The target is methylated-DNA--[protein]-cysteine S-methyltransferase from an unclassified Ferrovum, possibly a single domain of that protein.

Target sequence: MTNSIYFYITRLSPWGYMGVVCEGTTLLRIDVKSSLEELHLFLLSHYPLMEQSNILKTIADEVIHLIHNPTYVIHNAYRLEGTVFQQKVWHAILTIPVGSVKTYQVIAQEIRHTRAVRAVGTACGANPLPFIVPCHRVVGSSGKLGGFGLGIEFKRELLAKEGITYFL

Starting nanobody, numbered sequentially along the chain: QVQLVESGGGLVQPGGSLRLSCAASGFTLRDYIMYWVRQAPGKGPEWLSHMSGSGDDKKYTDSVKGRFTISRDNAKNTLYLQMNSLKPDDTAVYYCVALRISLDGPQYWGQGTQVTVSS

The two are predicted to dock like this:
């Protein structure tokens, strides 16, 4: 009765559908897609034997609460799974407080891979737990917003909720 | 009522071929992600391949890629798994699974069909 992978999907207006994936109740992945089928296929590509479970509804509700209230601290346990380099990037991102941003270059410097700025960007895009690992707070130099795995408009809206509007 | 019935299993020699069928009733294949799972004796279930509702997007696990082909016939409401170059390690019960493309995503499993690869 251990290590089963569960998922739960709910609407996340206006962006589409949000899926959460857990091992037991430990959160492993959050994804948002505009298409329900695209979301299903995306989650299946990572967790092909996942099962739907309504028990995860309260976890999904907590994530939605975090999305709307960026100072909220998630209570549900989560686990970051990735390469050593990805782990370094994501843990550095976790240190960025609400209302602040860092550049990809600063993150690269902090993890002692100063030449790896593009690879930091790729690791940001591969973030399995957006909102919890606040990759929307990583931006380009000279006032450029940079990319976001869930779409640039979503990134702008998340930053605006944190009082960061000068990328408009 | 949603029902999935697998057939086409049997005993085959190494290097042989089989085609598994999964006849679906109670739904249209287009509303579901369809996939094949196998379970060898004493092992956990292994996902093999899936197909999108449109039928255009197909994926395979590495151990079967190039040997197995997923397909369907919409007129017959039937999913297929063509299995070529079979090995003893392919011996398992093979299941057809349907995942509804919906928020509640109900899954349906067939009863399975036995494939035995032995000389």
């Amino acid at each position: 009765m251990t290590n089963s992978i569960y998922f739960y999907i709910t609407r996340l207006s206006p962006w589409g559908y949000m899926g959460v994936v857990c091992e037991g109740t430990t959160l492993l992945r959050i994804d948002v897609k505009s298409s329900l089928e695209e979301l299903h296929l995306f989650l299946l590509s990572h967790y092909p034997l996942m099962e739907q479970s309504n028990i995860l509804k309260t976890i999904a509700d907590e994530v939605i609460h975090l999305i709307h209230n960026p100072t909220y601290v998630i209570h549900n346990a989560y686990r970051l799974e990735g390469t050593v380099f990805q782990q370094k990037v994501w843990h550095a991102i976790l240190t960025i407080p609400v209302g602040s941003v860092k550049t990809y270059q600063v993150i690269a410097q902090e993890i002692r891979h100063t030449r790896a700025v593009r690879a930091v960007g790729t690791a940001c895009g591969a973030n399995p737990l957006p909102f919890i690992v606040p990759c929307h707070r990583v931006v380009g130099s000279s006032g450029k917003l940079g990319g976001f795995g869930l779409g640039i408009e979503f990134k702008r809206e998340l930053l605006a909720k944190e009082g960061i509007t000068y990328f408009l | 009522q949603v029902q999935l019935v697998e057939s086409g299993g049997g005993l085959v020699q190494p290097g042989g071929s089989l085609r598994l069928s999964c006849a679906a009733s109670g739904f249209t294949l287009r509303d579901y992600i369809m996939y094949w799972v196998r379970q060898a004796p004493g092992k956990g279930p292994e996902w093999l391949s899936h197909m999108s509702g449109s039928g255009d997007d197909k994926k395979y696990t590495d151990s079967v890629k190039g040997r197995f082909t997923i397909s369907r016939d919409n007129a017959k409401n039937t999913l297929y798994l063509q299995m070529n170059s079979l090995k003893p390690d392919d011996t398992a019960v093979y299941y057809c699974v349907a995942l509804r493309i919906s928020l509640d995503g109900p899954q349906y499993w067939g009863q399975g069909t036995q494939v035995t690869v032995s000389s």

All structures and effects on binding described here were computed, and none was measured in an experiment.

## Variant 1: Tyr32 to Arg

Changing Tyr32 to Arg in CDR1 sharply decreased predicted affinity relative to the starting nanobody, which served as the first reference. The tyrosine had made no stable contact with the target, yet the variant could not be placed on it with confidence. Lost contacts therefore did not explain the result, although the aromatic ring may have supported the shape of the binder's own loops.

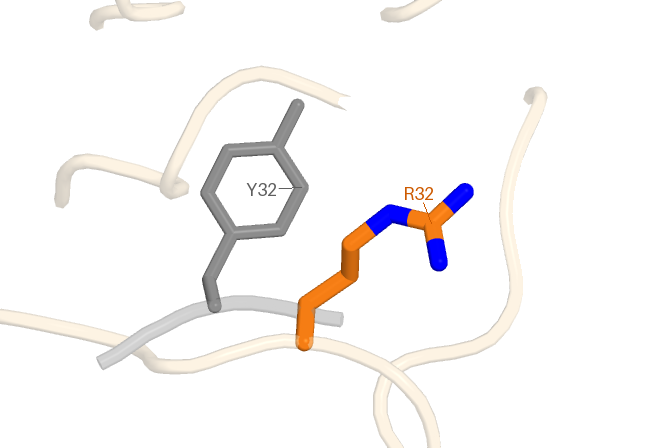
Tyr32 to Arg, with the old side chain in gray and the new one in orange; target residues, blue in these close-ups, are too distant to appear here. Only one of the repeated predictions is pictured each time, with dashes for its possible hydrogen bonds; the text counts only contacts that most of the models share.

## Variant 2: Ile33 to Leu and Asp104 to Pro

Together, Ile33 to Leu in CDR1 and Asp104 to Pro in CDR3 were expected to hurt binding. Ile33 had rested against the target's helical residues His40, Leu41 and Leu44, whereas leucine reached only Leu41. Proline gave up the aspartate's faint contact with target Gln52, and the binder's Leu103 gained packing against target Leu36. Leucine's different branching may have fitted the helix less well, or proline may have constrained CDR3 unfavorably; the pair could not separate these possibilities.

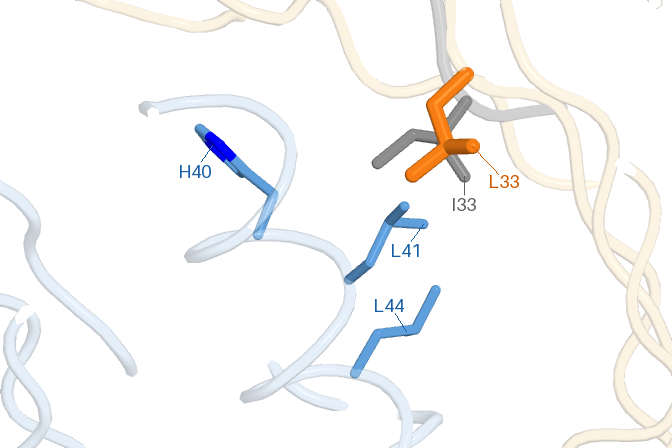
Ile33 to Leu, beside target His40, Leu41 and Leu44.

## Variant 3: Ser54 to Gln and Leu103 to Asp

Predicted affinity fell steeply with Ser54 to Gln in CDR2 and Leu103 to Asp in CDR3, and no reliable binding pose emerged. Ser54 had only grazed target Glu37, but Leu103 had lain against Ile9, Thr10, Arg11 and Tyr17 on the target's strands. Burying a carboxylate where a leucine sat means stripping away its water, which is usually costly. That was a plausible cause, though the glutamine may also have contributed.

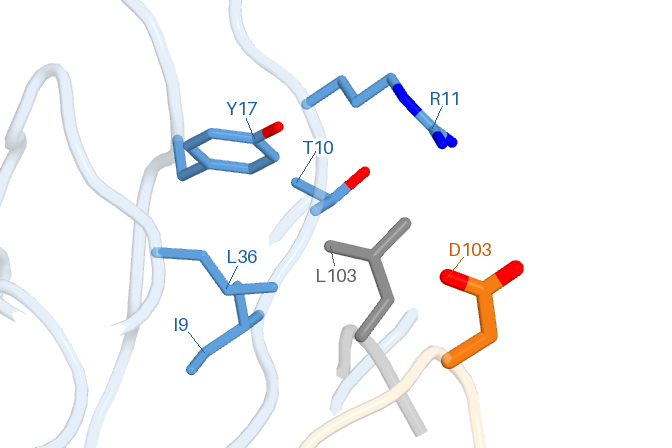
Leu103 to Asp, with the variant overlaid on the earlier design's pose, near target Ile9, Thr10, Arg11, Tyr17 and Leu36.

## Variant 4: Gly53 to Ala

Gly53 to Ala in CDR2 left predicted affinity essentially unchanged. Both residues formed a hydrogen bond from their backbone to target Glu37. Such a bond needs no particular side chain, and the added methyl group seemed to be accommodated. With no clear gain, the starting nanobody remained the reference.

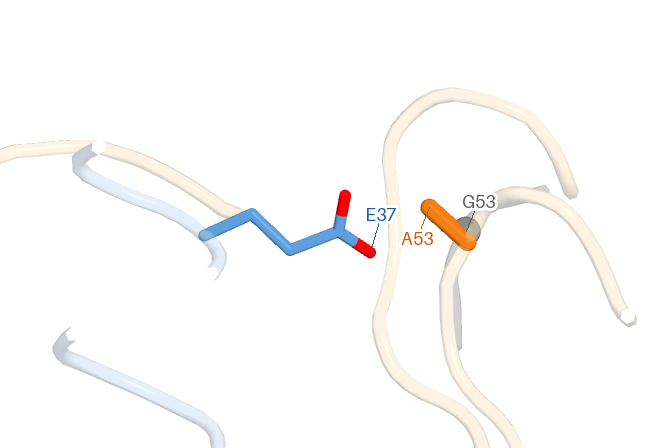
Gly53 to Ala, next to target Glu37.

## Variant 5: Ile33 to Thr and Ser102 to Asp

Combining Ile33 to Thr in CDR1 with Ser102 to Asp in CDR3 was expected to hurt binding badly, and the modelled complex became uncertain. Threonine kept isoleucine's branched shape but offered less nonpolar surface for target His40, Leu41 and Leu44. Aspartate added bulk and charge where serine had lightly touched target Leu36 and His40. Either edit could have disturbed the fit against the helix.

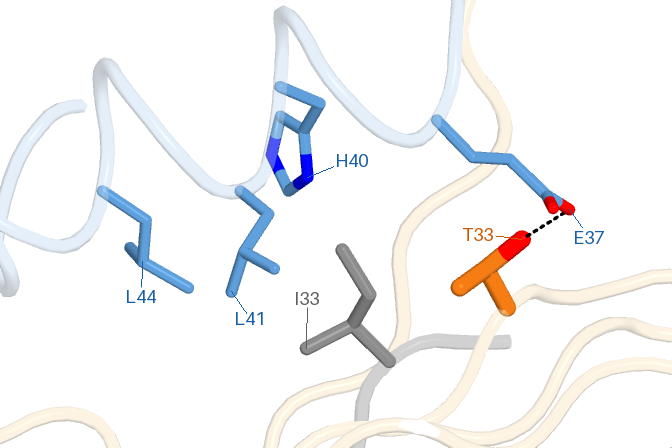
Ile33 to Thr, with target Glu37, His40, Leu41 and Leu44.

## Variant 6: Ser52 to Asn and Ile101 to Arg

Ser52 to Asn in CDR2, paired with Ile101 to Arg in CDR3, produced a large decrease in predicted affinity. Ser52 had sat just within reach of target Glu37 and Leu41, while Ile101 had packed against Leu36 and Glu37. Arginine might in principle have paired with that glutamate, but the variant had no dependable pose. Both edits introduced larger side chains beside the helix, so crowding at either site was possible.

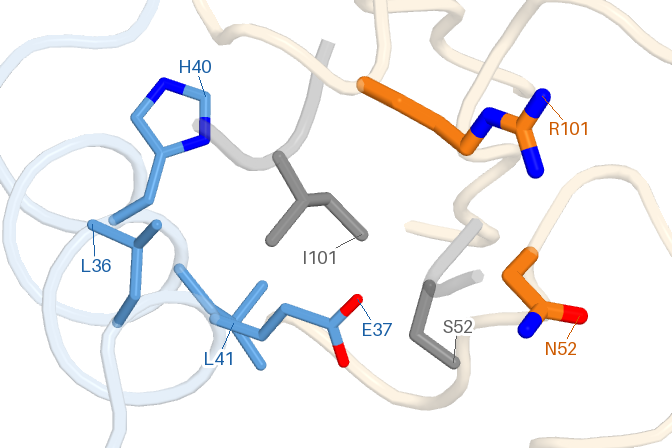
Ile101 to Arg and Ser52 to Asn, around target Leu36, Glu37, His40 and Leu41.

## Variant 7: Asp31 to Glu

With Asp31 to Glu in CDR1, predicted affinity stayed about level. Neither residue made a lasting contact with the target. Lengthening the side chain while keeping its negative charge apparently mattered little here, and the edit was not kept.

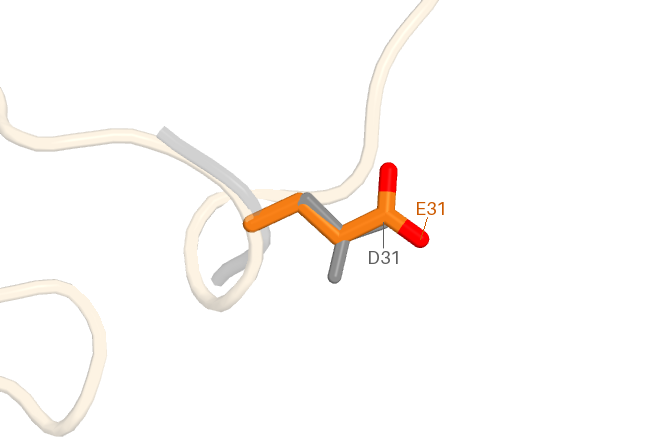
Asp31 to Glu, with no target residue near enough to be drawn.

## Variant 8: Asp57 to Lys and Arg100 to Glu

Predicted affinity increased when Asp57 to Lys in CDR2 was combined with Arg100 to Glu in CDR3. Asp57 had made no consistent contact, and the lysine just reached target Leu41. At binder position 100, arginine and glutamate alike only brushed target His40.

These marginal contacts explained little. The opposing charge reversals left the net charge the same, so a better distribution of charge or a subtle shift in the loops may have been responsible. Neither edit could be credited alone, and both were carried forward in the new reference.

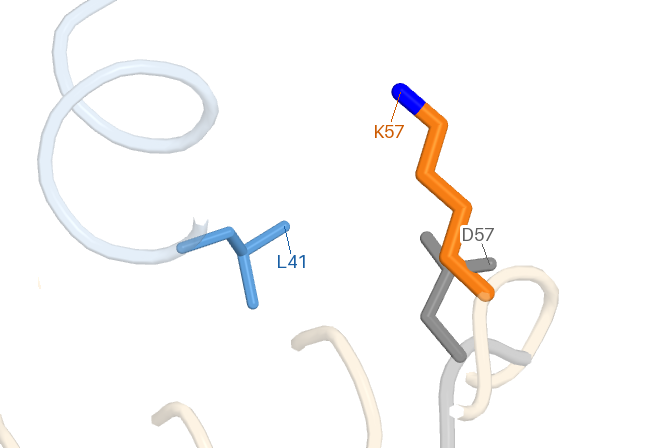
Asp57 to Lys, near target Leu41.

## Variant 9: His50 to Arg and Leu103 to Ile

The pairing of His50 to Arg in CDR2 and Leu103 to Ile in CDR3 was expected to hurt severely. In the reference, His50 lay against target Leu41 and Leu44, and Leu103 against Ile9, Thr10 and Tyr17; the variant lacked a trustworthy pose. A long, charged arginine was probably a poor match for the target's leucines. Isoleucine preserved the hydrophobic character of position 103 but branched closer to the backbone, so it too could have spoiled the fit.

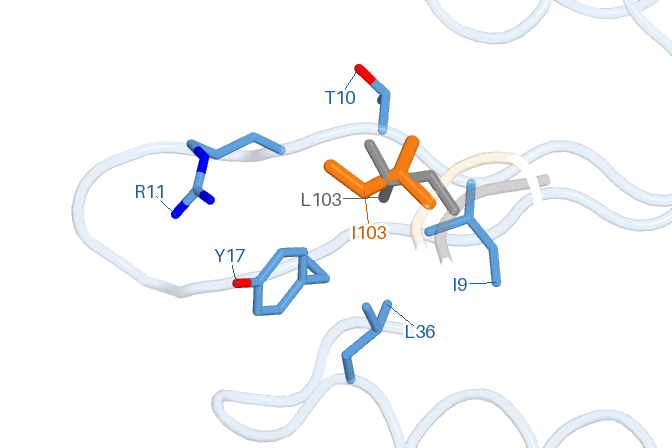
Leu103 to Ile, among target Ile9, Thr10, Arg11, Tyr17 and Leu36.

## Variant 10: Tyr35 to Trp

Tyr35 to Trp, at the end of CDR1, decreased predicted affinity. Both aromatic side chains packed against target Leu44, so the contacts gave no clear reason. The larger indole found no additional partner and may have been harder to fit among the binder's neighboring residues.

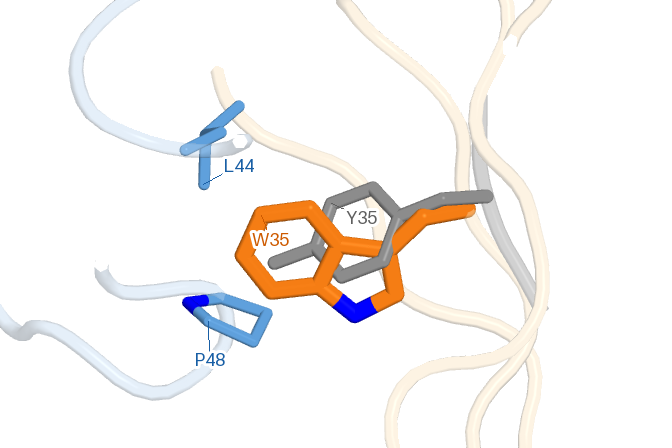
Tyr35 to Trp, beside target Leu44 and Pro48.

## Variant 11: Gln107 to Asp

A large loss of predicted affinity followed Gln107 to Asp in CDR3, along with any confidence in the pose. Glutamine had formed a hydrogen bond to the backbone of Met50, in a target loop. Aspartate is shorter and cannot ordinarily donate a hydrogen bond. Its limited reach, its negative charge or both may have made it unsuitable here.

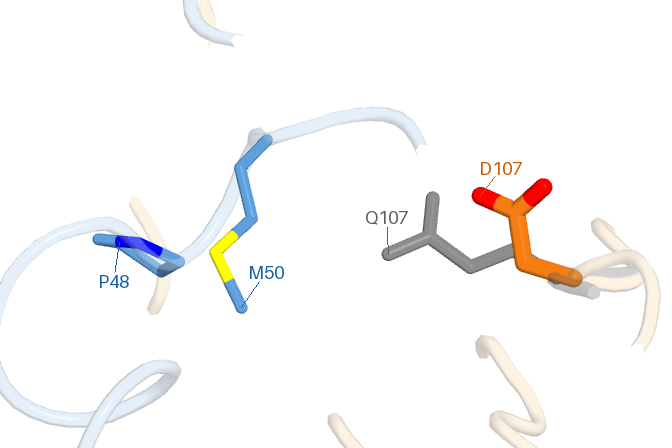
Gln107 to Asp, with the variant superimposed on the earlier design's pose, near target Pro48 and Met50.

## Variant 12: Ser52 to Arg and Ser102 to Arg

Introducing Ser52 to Arg in CDR2 and Ser102 to Arg in CDR3 decreased predicted affinity greatly. Arg52 packed against target Glu37 and formed a salt bridge with it, where serine had merely skimmed Glu37 and Leu41. However, the reference had a hydrogen bond from the backbone of Ser102 to target His40, and Arg102 retained only slight contact with Leu36 and His40. An attractive new charge pair was thus not enough, perhaps because the bulky side chains displaced the loops.

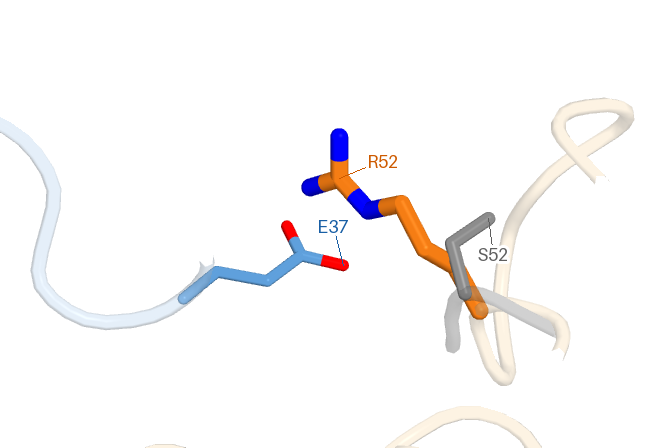
Ser52 to Arg at target Glu37, with the old binder overlaid on the new pose.

## Variant 13: Gly53 to Ala

On the reference containing Lys57 and Glu100, Gly53 to Ala was expected to help binding. The backbone hydrogen bond to target Glu37 persisted, while the binder's Ile33 stopped packing against target His40, so the contacts did not account for the gain.

Alanine restricts backbone motion more than glycine and may have steadied CDR2. Since the same edit had been neutral in the starting nanobody, any such benefit seemed to depend on the surrounding sequence. Ala53 became part of the reference.

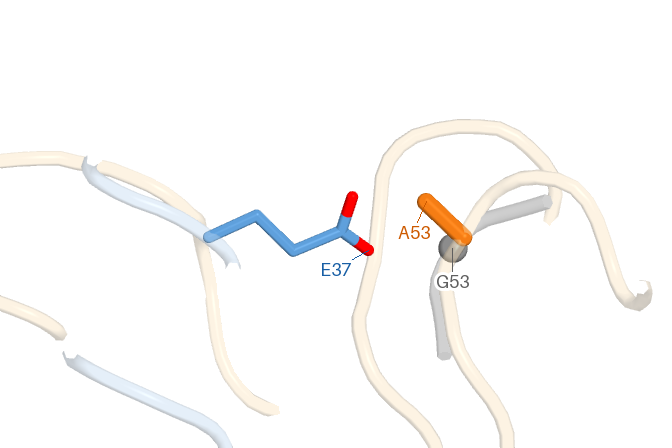
Gly53 to Ala in the Lys57 and Glu100 background, next to target Glu37.

## Variant 14: Ile101 to Leu

Ile101 to Leu in CDR3 brought a steep decrease in predicted affinity. Isoleucine had packed against target Leu36 and Glu37, whereas leucine kept Glu37 but exchanged Leu36 for His40. Because the side chains are isomers, the result pointed to shape: isoleucine's branching probably suited the nonpolar contact with Leu36 better.

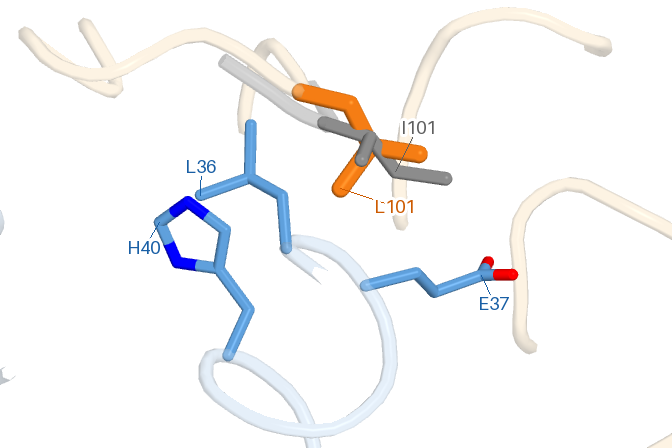
Ile101 to Leu, against target Leu36, Glu37 and His40.

## Variant 15: Ser102 to Asp

On its own, Ser102 to Asp in CDR3 was expected to hurt considerably. The serine's backbone had hydrogen bonded to target His40, but the variant could not be positioned reliably. A larger, charged side chain may have kept the loop from approaching the helix. This edit might therefore have sufficed for the loss in variant 5, leaving the effect of Ile33 to Thr unresolved.

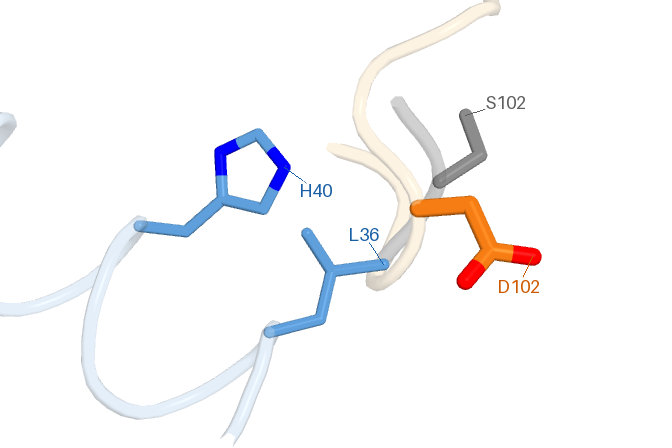
Ser102 to Asp, with the variant placed on the earlier design's pose, near target Leu36 and His40.

## Variant 16: Ser52 to Leu

Predicted affinity dropped sharply with Ser52 to Leu in CDR2, and the pose was no longer well defined. Serine had made only glancing contact with target Glu37 and Leu41. Asparagine, arginine and leucine had now all appeared here in much poorer variants, although only leucine was tested alone. Given their different chemistries, a shortage of room was a reasonable inference.

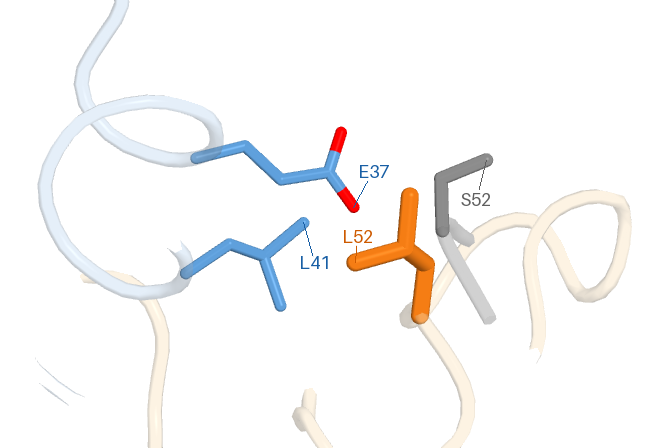
Ser52 to Leu, beside target Glu37 and Leu41.

## Variant 17: Ser102 to Met

Ser102 to Met in CDR3 decreased predicted affinity by a wide margin. Methionine only grazed target Leu36 and His40, and the backbone hydrogen bond to His40 disappeared. The binder's Ile33 regained its packing against His40, which did not compensate. As methionine is uncharged, the feature it shared with aspartate and arginine was greater size, suggesting that a small residue let this backbone sit close to the helix.

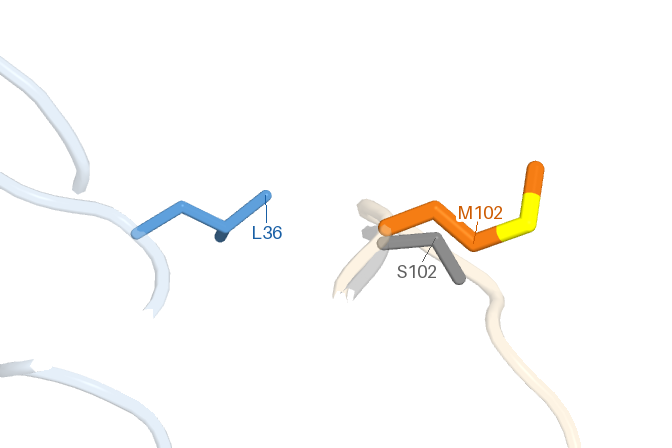
Ser102 to Met, near target Leu36.

## Variant 18: Gln107 to Arg

Changing Gln107 to Arg in CDR3 increased predicted affinity. In the current reference, glutamine made only weak contact with target Pro48 and Met50. Arginine instead packed against Phe7 on a target strand, and the binder's Asp104 gained packing against target Gln52. Arginine's length and flat, positively charged end suit contact with an aromatic ring, which may explain why it fared so differently from the short, negative aspartate. The edit was retained.

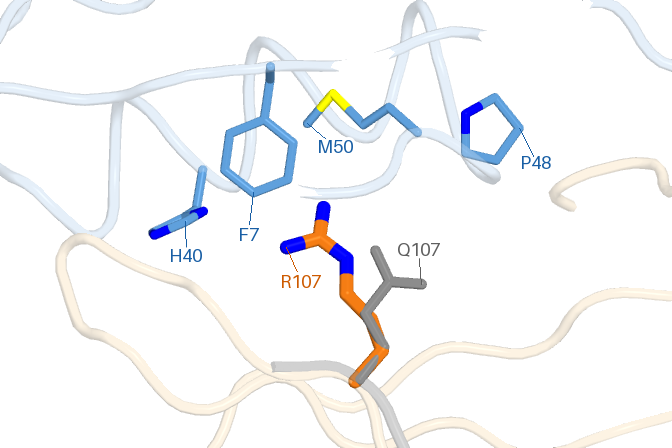
Gln107 to Arg, with target Phe7, His40, Pro48 and Met50.

## The final design and the target's preferences

Variant 18 was the best design overall, carrying Gly53 to Ala, Asp57 to Lys, Arg100 to Glu and Gln107 to Arg. Its predicted affinity was far higher than that of the starting nanobody, and its interface was modelled with confidence.

Final sequence: QVQLVESGGGLVQPGGSLRLSCAASGFTLRDYIMYWVRQAPGKGPEWLSHMSASGDKKKYTDSVKGRFTISRDNAKNTLYLQMNSLKPDDTAVYYCVALEISLDGPRYWGQGTQVTVSS

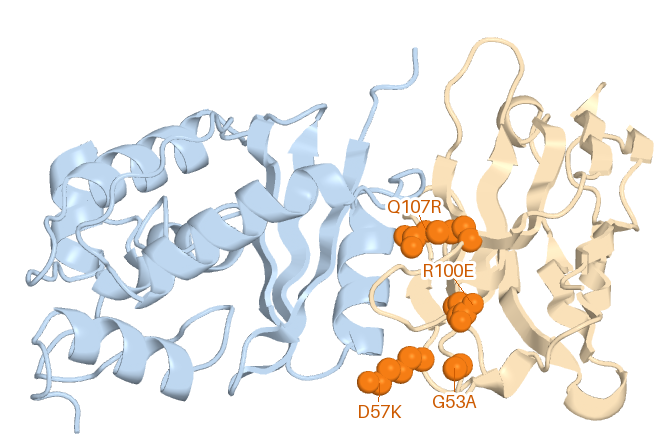
The final complex, with the target in pale blue, the binder in pale orange and side chains that differ from the start as orange spheres.

The predictions favored closely fitting nonpolar and aromatic side chains along the target's helix. The binder's Ile33, Tyr35, Trp47 and His50 together covered target Leu41 and Leu44, while Leu99 met His40 and Ile101 met Leu36 and Glu37. Small residues were preferred alongside them: Ser52, together with Ala53 and Ser102, whose backbones hydrogen bonded to target Glu37 and His40, respectively.

Beyond the helix, the favored design placed Leu103 against target Ile9, Thr10 and Tyr17, the long Arg107 against Phe7, and Asp104 against Gln52. Framework residues Pro45, Trp47 and Trp109, which were never varied, covered target Pro48 and Leu49. Lys57 and Glu100 were supported only as a pair.

The predictions argued against enlarging the binder's Ser52, Ser102 or Tyr35, replacing Tyr32 with arginine, or putting aspartate at position 107. Charges in place of the packing residues at 50, 101 and 103 also looked unfavorable, though each was tested only alongside another edit. Even exchanging Ile101 for leucine was expected to hurt, so the modelled interface appeared to require the right side-chain shape as well as the right chemistry.